User: What surface does this minibinder cover on its target, a toxin from unclassified Elusimicrobiota?

The target sequence is MAASRKQVQNFLTNFKKAAQQELSVIPRKINLEFLTQHGLTPKERKEVILGLTVKDYFKGPEGDERAPGPQDIWFFGVEYQYLEIYIKLQLVEEKEESTGTAIKHAKCISFHQAQWPMRYPYEGE

The starting binder is MSEAFEKMLKRMDKEELRELFLEIYNFIKEGGFDSDDREIKSYLFDGIEEYLKNNNDKTAKEILEKFEEILKKR

Here is the predicted structure of the unmutated complex.
């Protein structure tokens, strides 16, 4: 079941707030290959992610088999320089020891060429 | 080194190169290669550390060339 437009916007707002401080991209072969094959830089990758809107939403949230609990994965796609890019994002909550305050870390699990066409529920808006 | 790789290298400033090399470093550290290529792993670790210390563009090119070779290896 697709998330509502409001839920997607809320995720993006929260994700971008965390990502402005620090964005962590999972160092996977497919992510690194995408940058080198197409000549994209880490800065350009961050700019694409920070520029995502509700129109780029594809699906999610979905559970993350690698991490327990509410660390849901959100899926986006965007056309950048004629490449259709598949993007998986996650906010990971971590409790700060000194304050007990929850700290959210922005993670990008996937940033690479889309393998299949993706459908965007809100692209007409 | 591929044309896309060359363009990527020319467009990155030193901060971006350091960020990319840390990502490559962590990829190797987490066992991202499928092979037992210990010599290549050691070369990349040593090369990246040397780059971070000296900021030598020639060393950066050599690191990326070796990394591209490894990425092509399946």
């Amino acid at each position: 079941m697709a998330a509502s437009r409001k839920q997607v916007q809320n995720f993006l707002t929260n994700f971008k707030k965390a990502a402005q401080q620090e964005l962590s991209v999972i160092p996977r072969k497919i992510n690194l290959e995408f940058l080198t094959q197409h000549g994209l830089t880490p800065k350009e990758r961050k700019e694409v992610i920070l520029g995502l809107t509700v129109k780029d939403y594809f699906k999610g949230p979905e559970g993350d088999e690698r991490a327990p609990g509410p660390q849901d994965i959100w899926f986006f796609g965007v056309e950048y320089q004629y490449l259709e890019i598949y993007i998986k994002l996650q906010l990971v909550e971590e409790k700060e020891e000194s304050t007990g305050t929850a700290i959210k870390h922005a993670k990008c699990i996937s940033f690479h060429q889309a393998q299949w066409p993706m459908r965007y529920p809100y692209e007409g808006e | 080194m591929s044309e896309a790789f060359e363009k990527m290298l020319k467009r990155m400033d030193k901060e971006e190169l350091r960020e990319l090399f840390l990502e490559i470093y962590n990829f190797i550290k987490e066992g991202g290669f499928d092979s037992d290529d210990r010599e290549i792993k050691s070369y990349l670790f040593d090369g990246i550390e040397e780059y971070l210390k000296n900021n030598n563009d020639k060393t950066a090119k050599e690191i990326l060339e070796k990394f591209e070779e490894i990425l092509k290896k399946r």

Model: It covers two helical segments and their adjoining loops, roughly target Val25 to Arg45. All structures and binding changes here are computed from modelled interfaces, not measured. I label target residues as such; the others are the binder's.

User: Does p.Phe5Leu/p.Phe67Lys/p.Arg74Asn render the binder less effective?

Model: Yes, it is predicted to be far less effective, with no reliable bound structure. Originally Phe5 rests on target Thr36 and Phe67 on target Leu32, while Arg74 has no steady partner. A charged lysine may suit that leucine poorly, but the swaps can't be separated. The starting design remains the parent sequence, on which the next step builds.

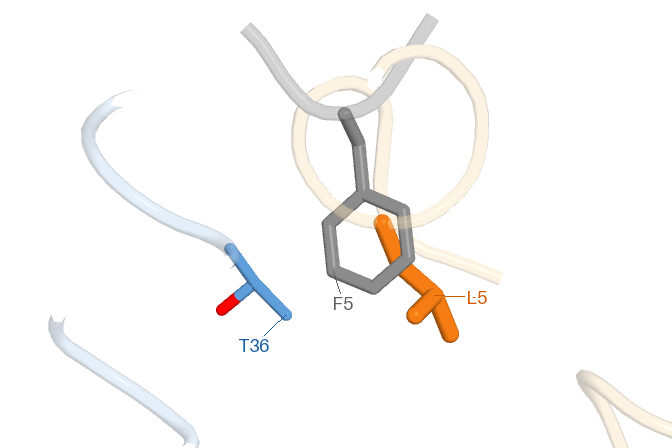
Position 5 in p.Phe5Leu near target Thr36, with the old side chain gray, the new orange and the target blue. The close-ups each come from a single predicted structure, whose polar contacts are dashed; the discussion ignores those that don't recur across predictions.

User: Can you assess whether p.Arg11Lys/p.Lys53Ala/p.Lys72Ala makes a better or worse binder?

Model: A worse one, by prediction, and its placement is uncertain. Of these residues, only Arg11 steadily engages the target, hydrogen-bonding to target Gly39's backbone, touching target Thr41 and forming a salt bridge with target Glu44. Lysine keeps the charge but may not span those partners.

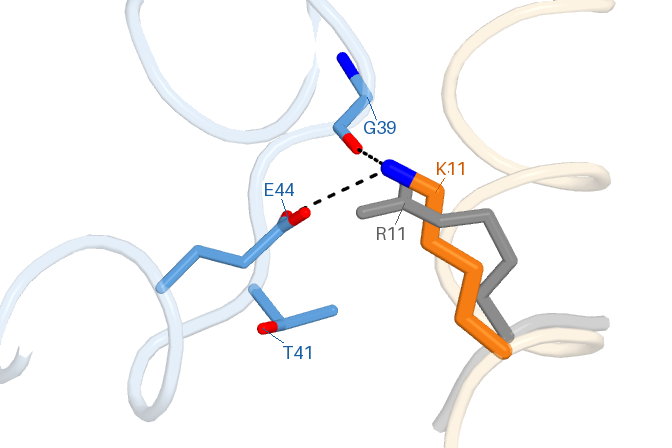
The p.Arg11Lys swap beside target Gly39, Thr41 and Glu44.

User: What happens to binding with p.Phe5Lys/p.Leu20Val/p.Asn26Trp?

Model: Predicted binding weakens, with no dependable docking. The swaps alter Phe5 against target Thr36, Asn26 against target Pro27, and Leu20, which grazes target Leu32 and Pro42. Valine's shorter reach could matter, as could either other change.

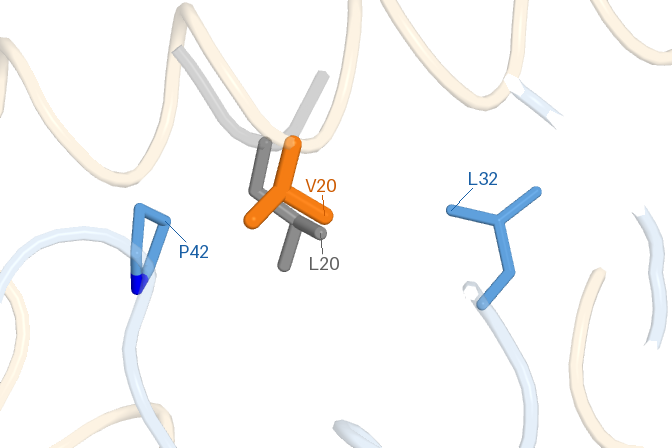
The p.Leu20Val swap near target Leu32 and Pro42.

User: After p.Ala4His/p.Ile24Trp, does it bind more or less avidly?

Model: Much less avidly, the model suggests, and no clear arrangement emerges. Ala4 only skims target Thr36, Gln37 and Gly39, and Ile24 skims target Leu32. Both replacements are bulkier, so crowding is possible.

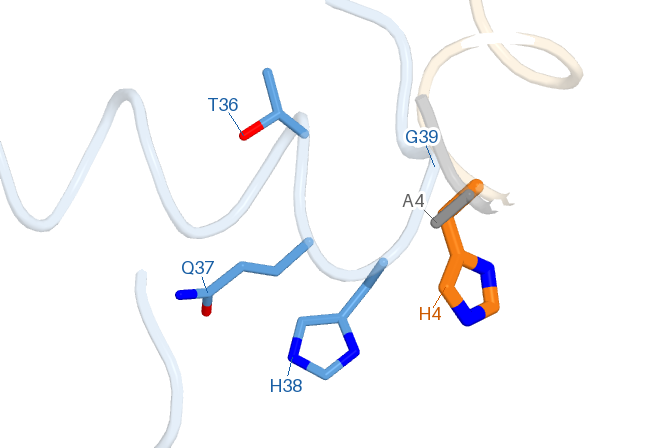
The p.Ala4His swap beside target Thr36 through Gly39.

User: Tell me if p.Glu16Ile/p.Phe27Trp/p.Glu30Asp compromises binding.

Model: Yes, severely in the prediction, leaving the complex unresolved. Glu16 hydrogen-bonds to target Thr41 and target Lys43's backbone, which isoleucine's side chain cannot do. Phe27 nestles against target Pro27, Arg28, Lys29 and Leu32, where tryptophan may not fit. Glu30 is marginal.

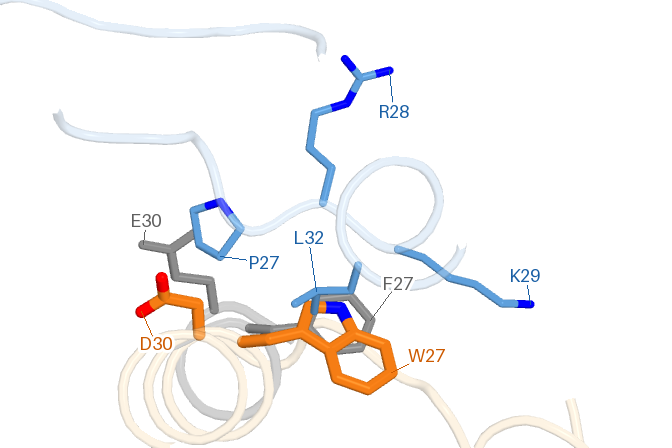
The p.Phe27Trp/p.Glu30Asp swaps near target Pro27, Arg28, Lys29 and Leu32.

User: Does p.Leu64Glu make the binder less effective?

Model: Yes, the model finds it less effective and cannot place it reliably. Leu64, in the fourth helix, has no steady target partner, so contacts don't explain this. A charge there might disturb the binder's own fold.

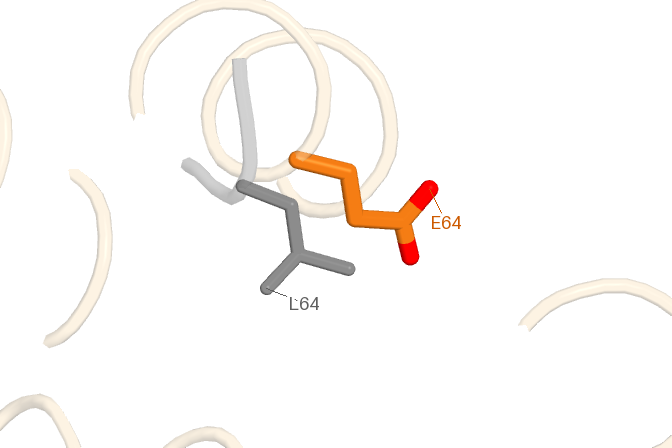
The p.Leu64Glu swap, with no target residue close enough to draw.

User: Is the binder better or worse with p.Asn26Arg?

Model: Neither; it is predicted to stay comparable. Arginine preserves asparagine's contact with target Pro27 and adds a hydrogen bond to target Val25's backbone. Fixing a flexible side chain in place may cancel that benefit. The parent sequence keeps Asn26.

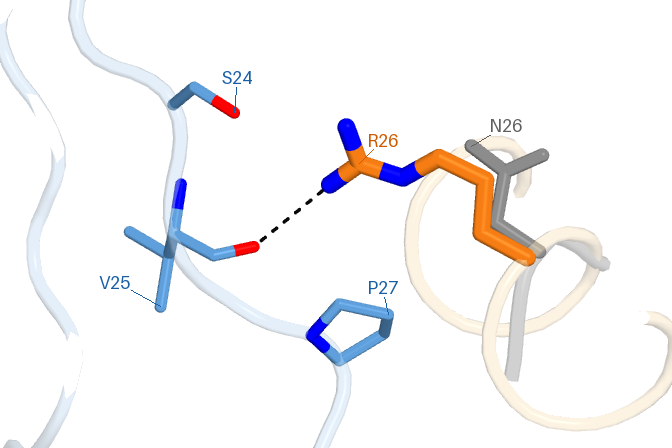
The p.Asn26Arg swap beside target Ser24, Val25 and Pro27.

User: What happens if we go with p.Ala4Lys/p.Glu16Asp/p.Leu71Phe?

Model: Computed binding is roughly unchanged. Lys4 reaches target His38, and Phe71 lies on target Lys29 and Glu33 as leucine does. Asp16 keeps the backbone bond to target Lys43 but trades the target Thr41 bond for contact with target Pro42. These swaps aren't carried forward.

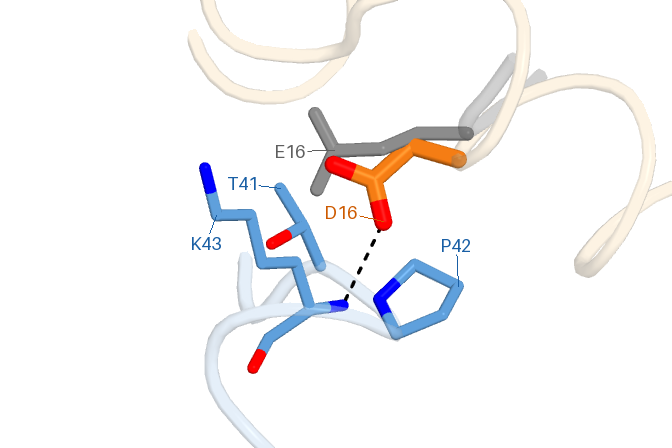
The p.Glu16Asp swap beside target Thr41, Pro42 and Lys43.

User: After p.Met12Leu/p.Glu16Asp, is binding more or less avid?

Model: More avid, according to the model. Leu12 retains methionine's contact with target Thr41, while Asp16 again touches target Pro42 and bonds to target Lys43's backbone. New salt bridges join Asp13 to target Lys43 and Glu19 to target Arg45. The shorter side chains may seat this region closer, though neither earns sole credit. This becomes the parent sequence.

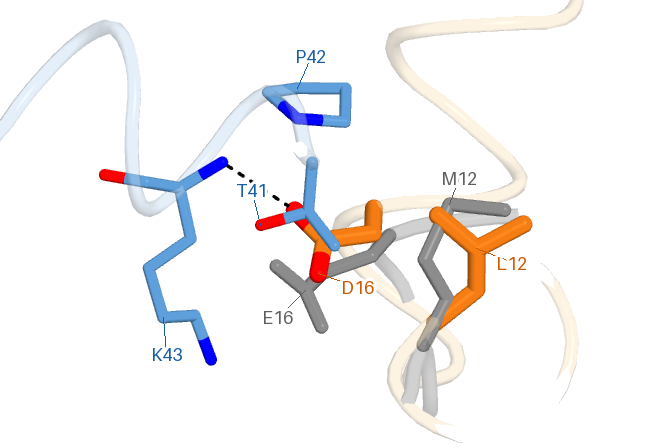
The p.Met12Leu/p.Glu16Asp swaps near target Thr41, Pro42 and Lys43.

User: Tell me whether p.Asp16Glu/p.Glu23Pro/p.Phe27Thr compromises binding.

Model: Yes, predicted binding drops sharply, without a trustworthy structure. Besides undoing Asp16, this removes Glu23's salt bridge to target Arg45 and Phe27's broad aromatic face. Proline could also kink the second helix, which carries them all.

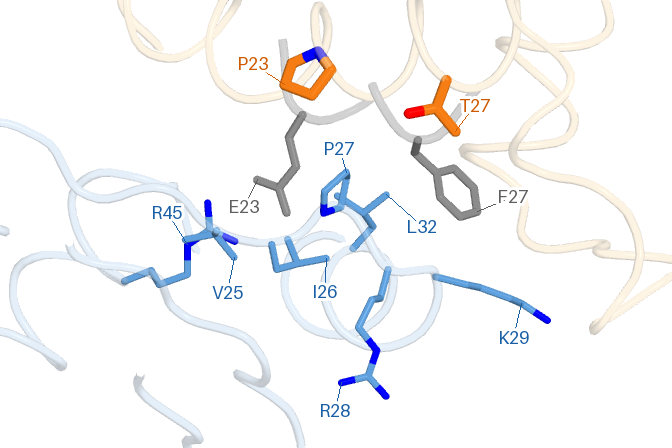
The p.Glu23Pro/p.Phe27Thr swaps near target Pro27, Leu32 and Arg45.

User: Does p.Glu23Leu alone render it less effective?

Model: Yes, far less in the model, which finds no convincing fit. Glu23 lies along target Val25, Pro27 and Leu32 while pairing with target Arg45. Leucine could offer nonpolar contact but no charge, suggesting the carboxylate matters.

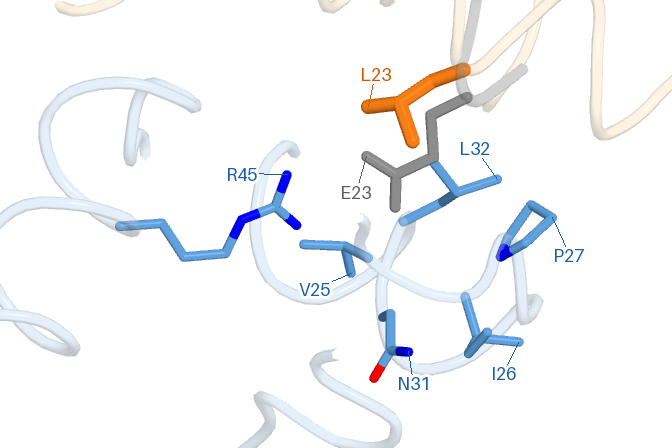
The p.Glu23Leu swap among target Val25, Pro27, Leu32 and Arg45.

User: Would p.Asp16Glu/p.Lys66Glu/p.Arg74Asn give a better or worse binder?

Model: A much worse one, as computed. Glu16 still touches target Lys43 but loses its backbone bond and the target Pro42 contact; the Asp13 and Glu19 salt bridges vanish too. Asn74 gives up the parent's Arg74 pairing with target Glu33, while escaping repulsion from target Lys29. Position 66 stays off the interface. The longer acid may displace its neighbours, but it isn't isolated here.

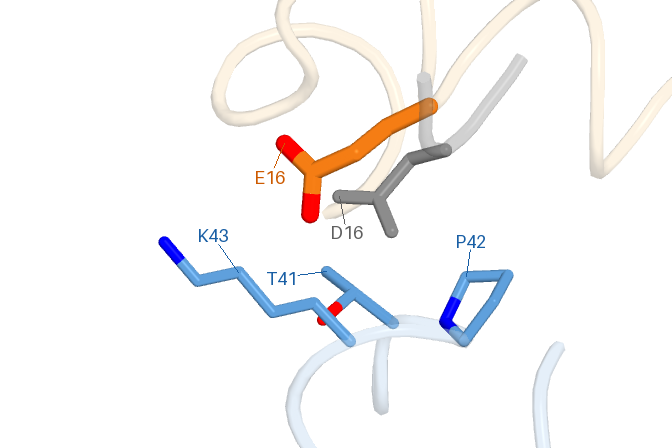
The p.Asp16Glu swap beside target Thr41, Pro42 and Lys43.

User: What does p.Glu23Thr do to binding?

Model: Predicted binding gets much weaker. Of glutamate's partners, threonine keeps only target Leu32, losing target Val25, Pro27 and Arg45. Asp37 and Ile40 pick up target Lys29, apparently without compensating. Together with the leucine result, this suggests position 23 needs a long, acidic side chain.

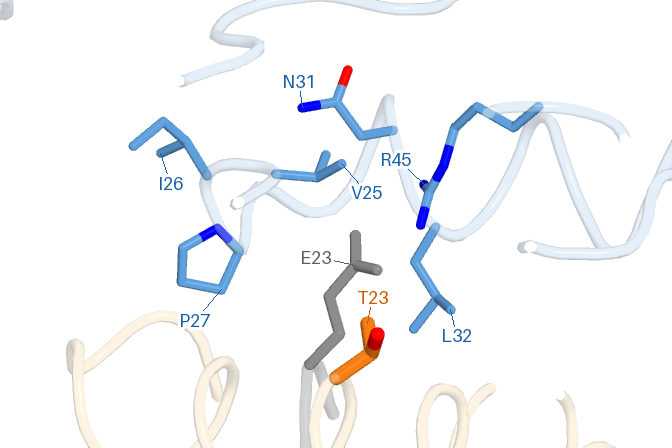
The p.Glu23Thr swap near target Val25, Pro27, Leu32 and Arg45.

User: After p.Ile40Phe, does it bind more or less avidly?

Model: More avidly, the prediction indicates. Ile40, in the third helix, has no steady target contact, whereas phenylalanine reaches target Lys29, Leu32 and Glu33. Its ring probably covers the leucine and the charged residues' nonpolar stems. Phe67 lets go of target Leu32, while Phe5 gains a backbone hydrogen bond with target Thr36. Phe40 joins the parent sequence.

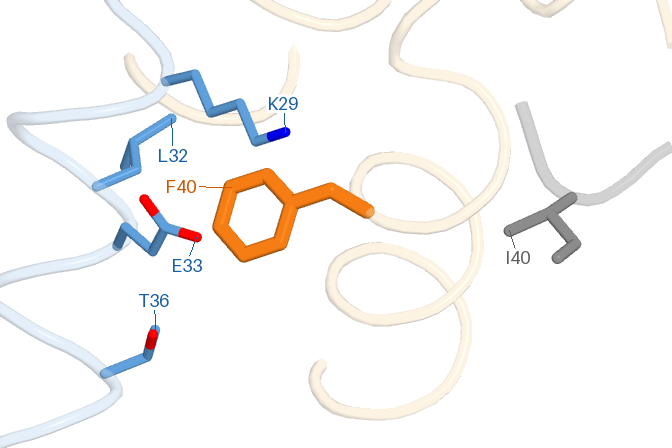
The p.Ile40Phe swap near target Lys29, Leu32, Glu33 and Thr36, with the old binder overlaid on the new pose.

User: Tell me if p.Glu19Phe/p.Glu23Gln compromises binding.

Model: Yes, heavily in the model, and the binding position becomes uncertain. Both glutamates pair with target Arg45, and Glu19 also touches target Pro42. Glutamine preserves length, but neither replacement is charged, which plausibly leaves that arginine unbalanced.

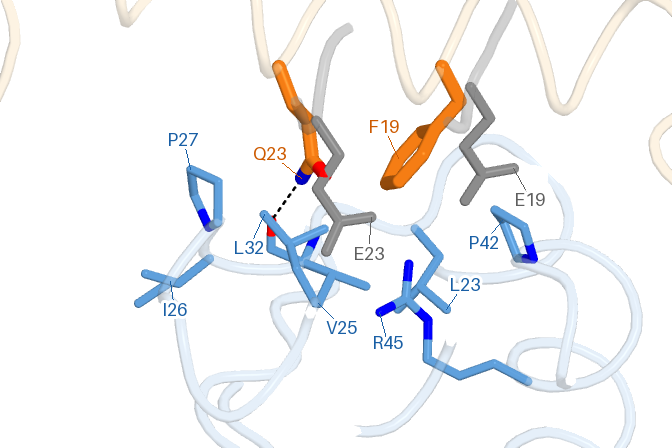
The p.Glu19Phe/p.Glu23Gln swaps near target Pro27, Pro42 and Arg45.

User: Does p.Phe5Ser/p.Leu20Met/p.Phe27Tyr make it less effective?

Model: Yes, far less by prediction, with no well-defined complex. Serine shrinks the side chain against target Thr36, methionine replaces Leu20 against target Pro42, and tyrosine adds a hydroxyl to the ring lying on target Pro27 and Leu32. Any could contribute.

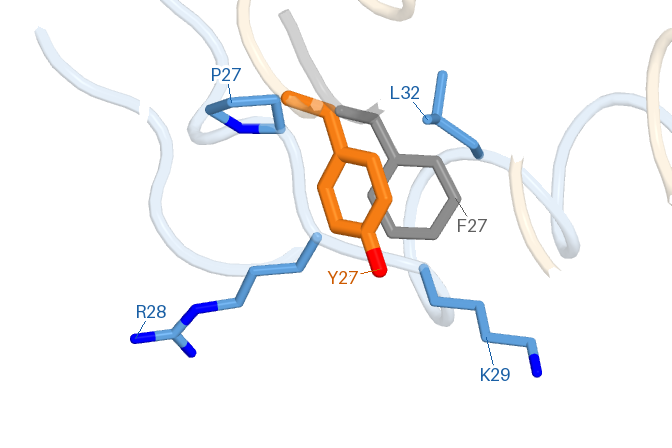
The p.Phe27Tyr swap against target Pro27, Arg28, Lys29 and Leu32.

User: Does p.Phe5Leu/p.Leu20Phe/p.Lys72Ala turn it into a better or worse binder?

Model: A better binder, in the model. Leu5 preserves the packing and backbone bond with target Thr36. Position 20 shifts from target Pro42 to target Leu32 and Thr36, where a ring may fill space better; position 72 remains unengaged. Asp36 and Tyr43 gain hydrogen bonds to target Lys29 and Thr36, respectively. Credit can't be divided, and all three swaps enter the parent sequence. Leu5 and Ala72 also appear in earlier weakened designs, so their partners or the background evidently matter.

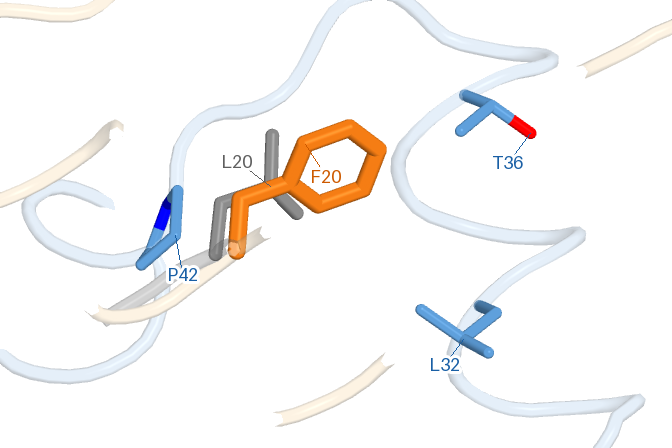
The p.Leu20Phe swap near target Leu32, Thr36 and Pro42.

User: What happens with p.Asp16Leu/p.Ile24Met?

Model: Modelled binding gets much weaker, with no secure placement. Asp16 fits against target Pro42 and Lys43, accepting a hydrogen bond from the latter's backbone. Leucine is similarly shaped but cannot accept it, a likely cost, although replacing Ile24 near target Leu32 may contribute.

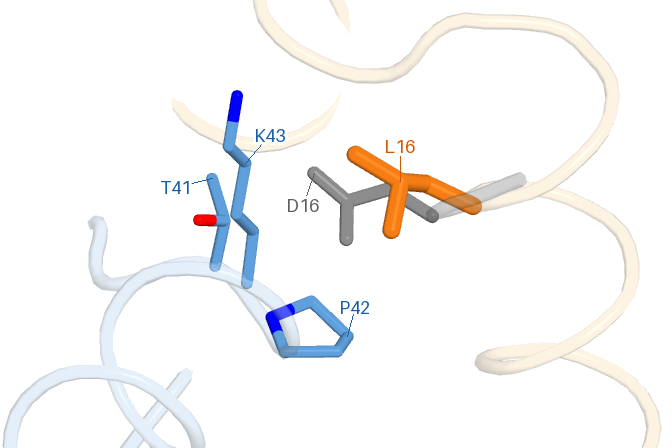
The p.Asp16Leu swap beside target Thr41, Pro42 and Lys43.

User: Which design comes out best, and what does this target want?

Model: The best carries p.Phe5Leu/p.Met12Leu/p.Glu16Asp/p.Leu20Phe/p.Ile40Phe/p.Lys72Ala. It is predicted to bind far better than the start, with a confidently modelled interface.

Its sequence is MSEALEKMLKRLDKEDLREFFLEIYNFIKEGGFDSDDREFKSYLFDGIEEYLKNNNDKTAKEILEKFEEILAKR

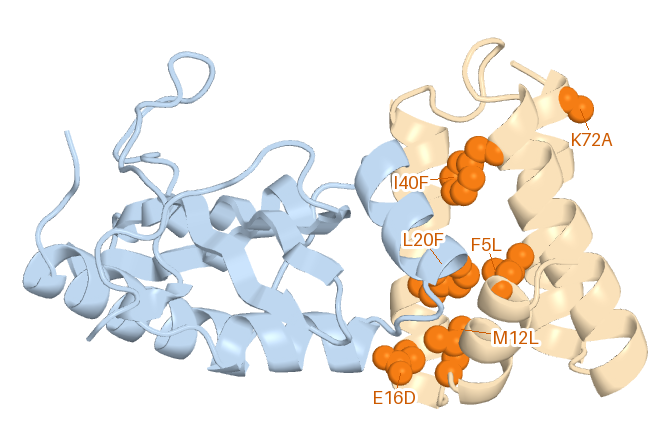
The whole final complex, with the target pale blue, the binder pale orange and side chains differing from the start as orange spheres.

The predictions favor nonpolar cover around target Leu32 and Thr36, supplied by Phe20, Phe27, Phe40 and Leu5, with Leu12 against target Thr41. Around it they favor matched polar groups: Glu23 for target Arg45, a short Asp16 for target Lys43's backbone, Asp13 for its charge, and Arg11 for target Gly39 and Glu44. Single swaps best support Phe40 and Glu23; the other preferences rest on contacts and combined swaps.

They disfavor neutralizing position 23 or putting an acid at 64. Less certainly, they argue against greasy residues at 16 and against replacing Phe27, even with another aromatic. An extra hydrogen bond alone, as at position 26, need not improve predicted binding.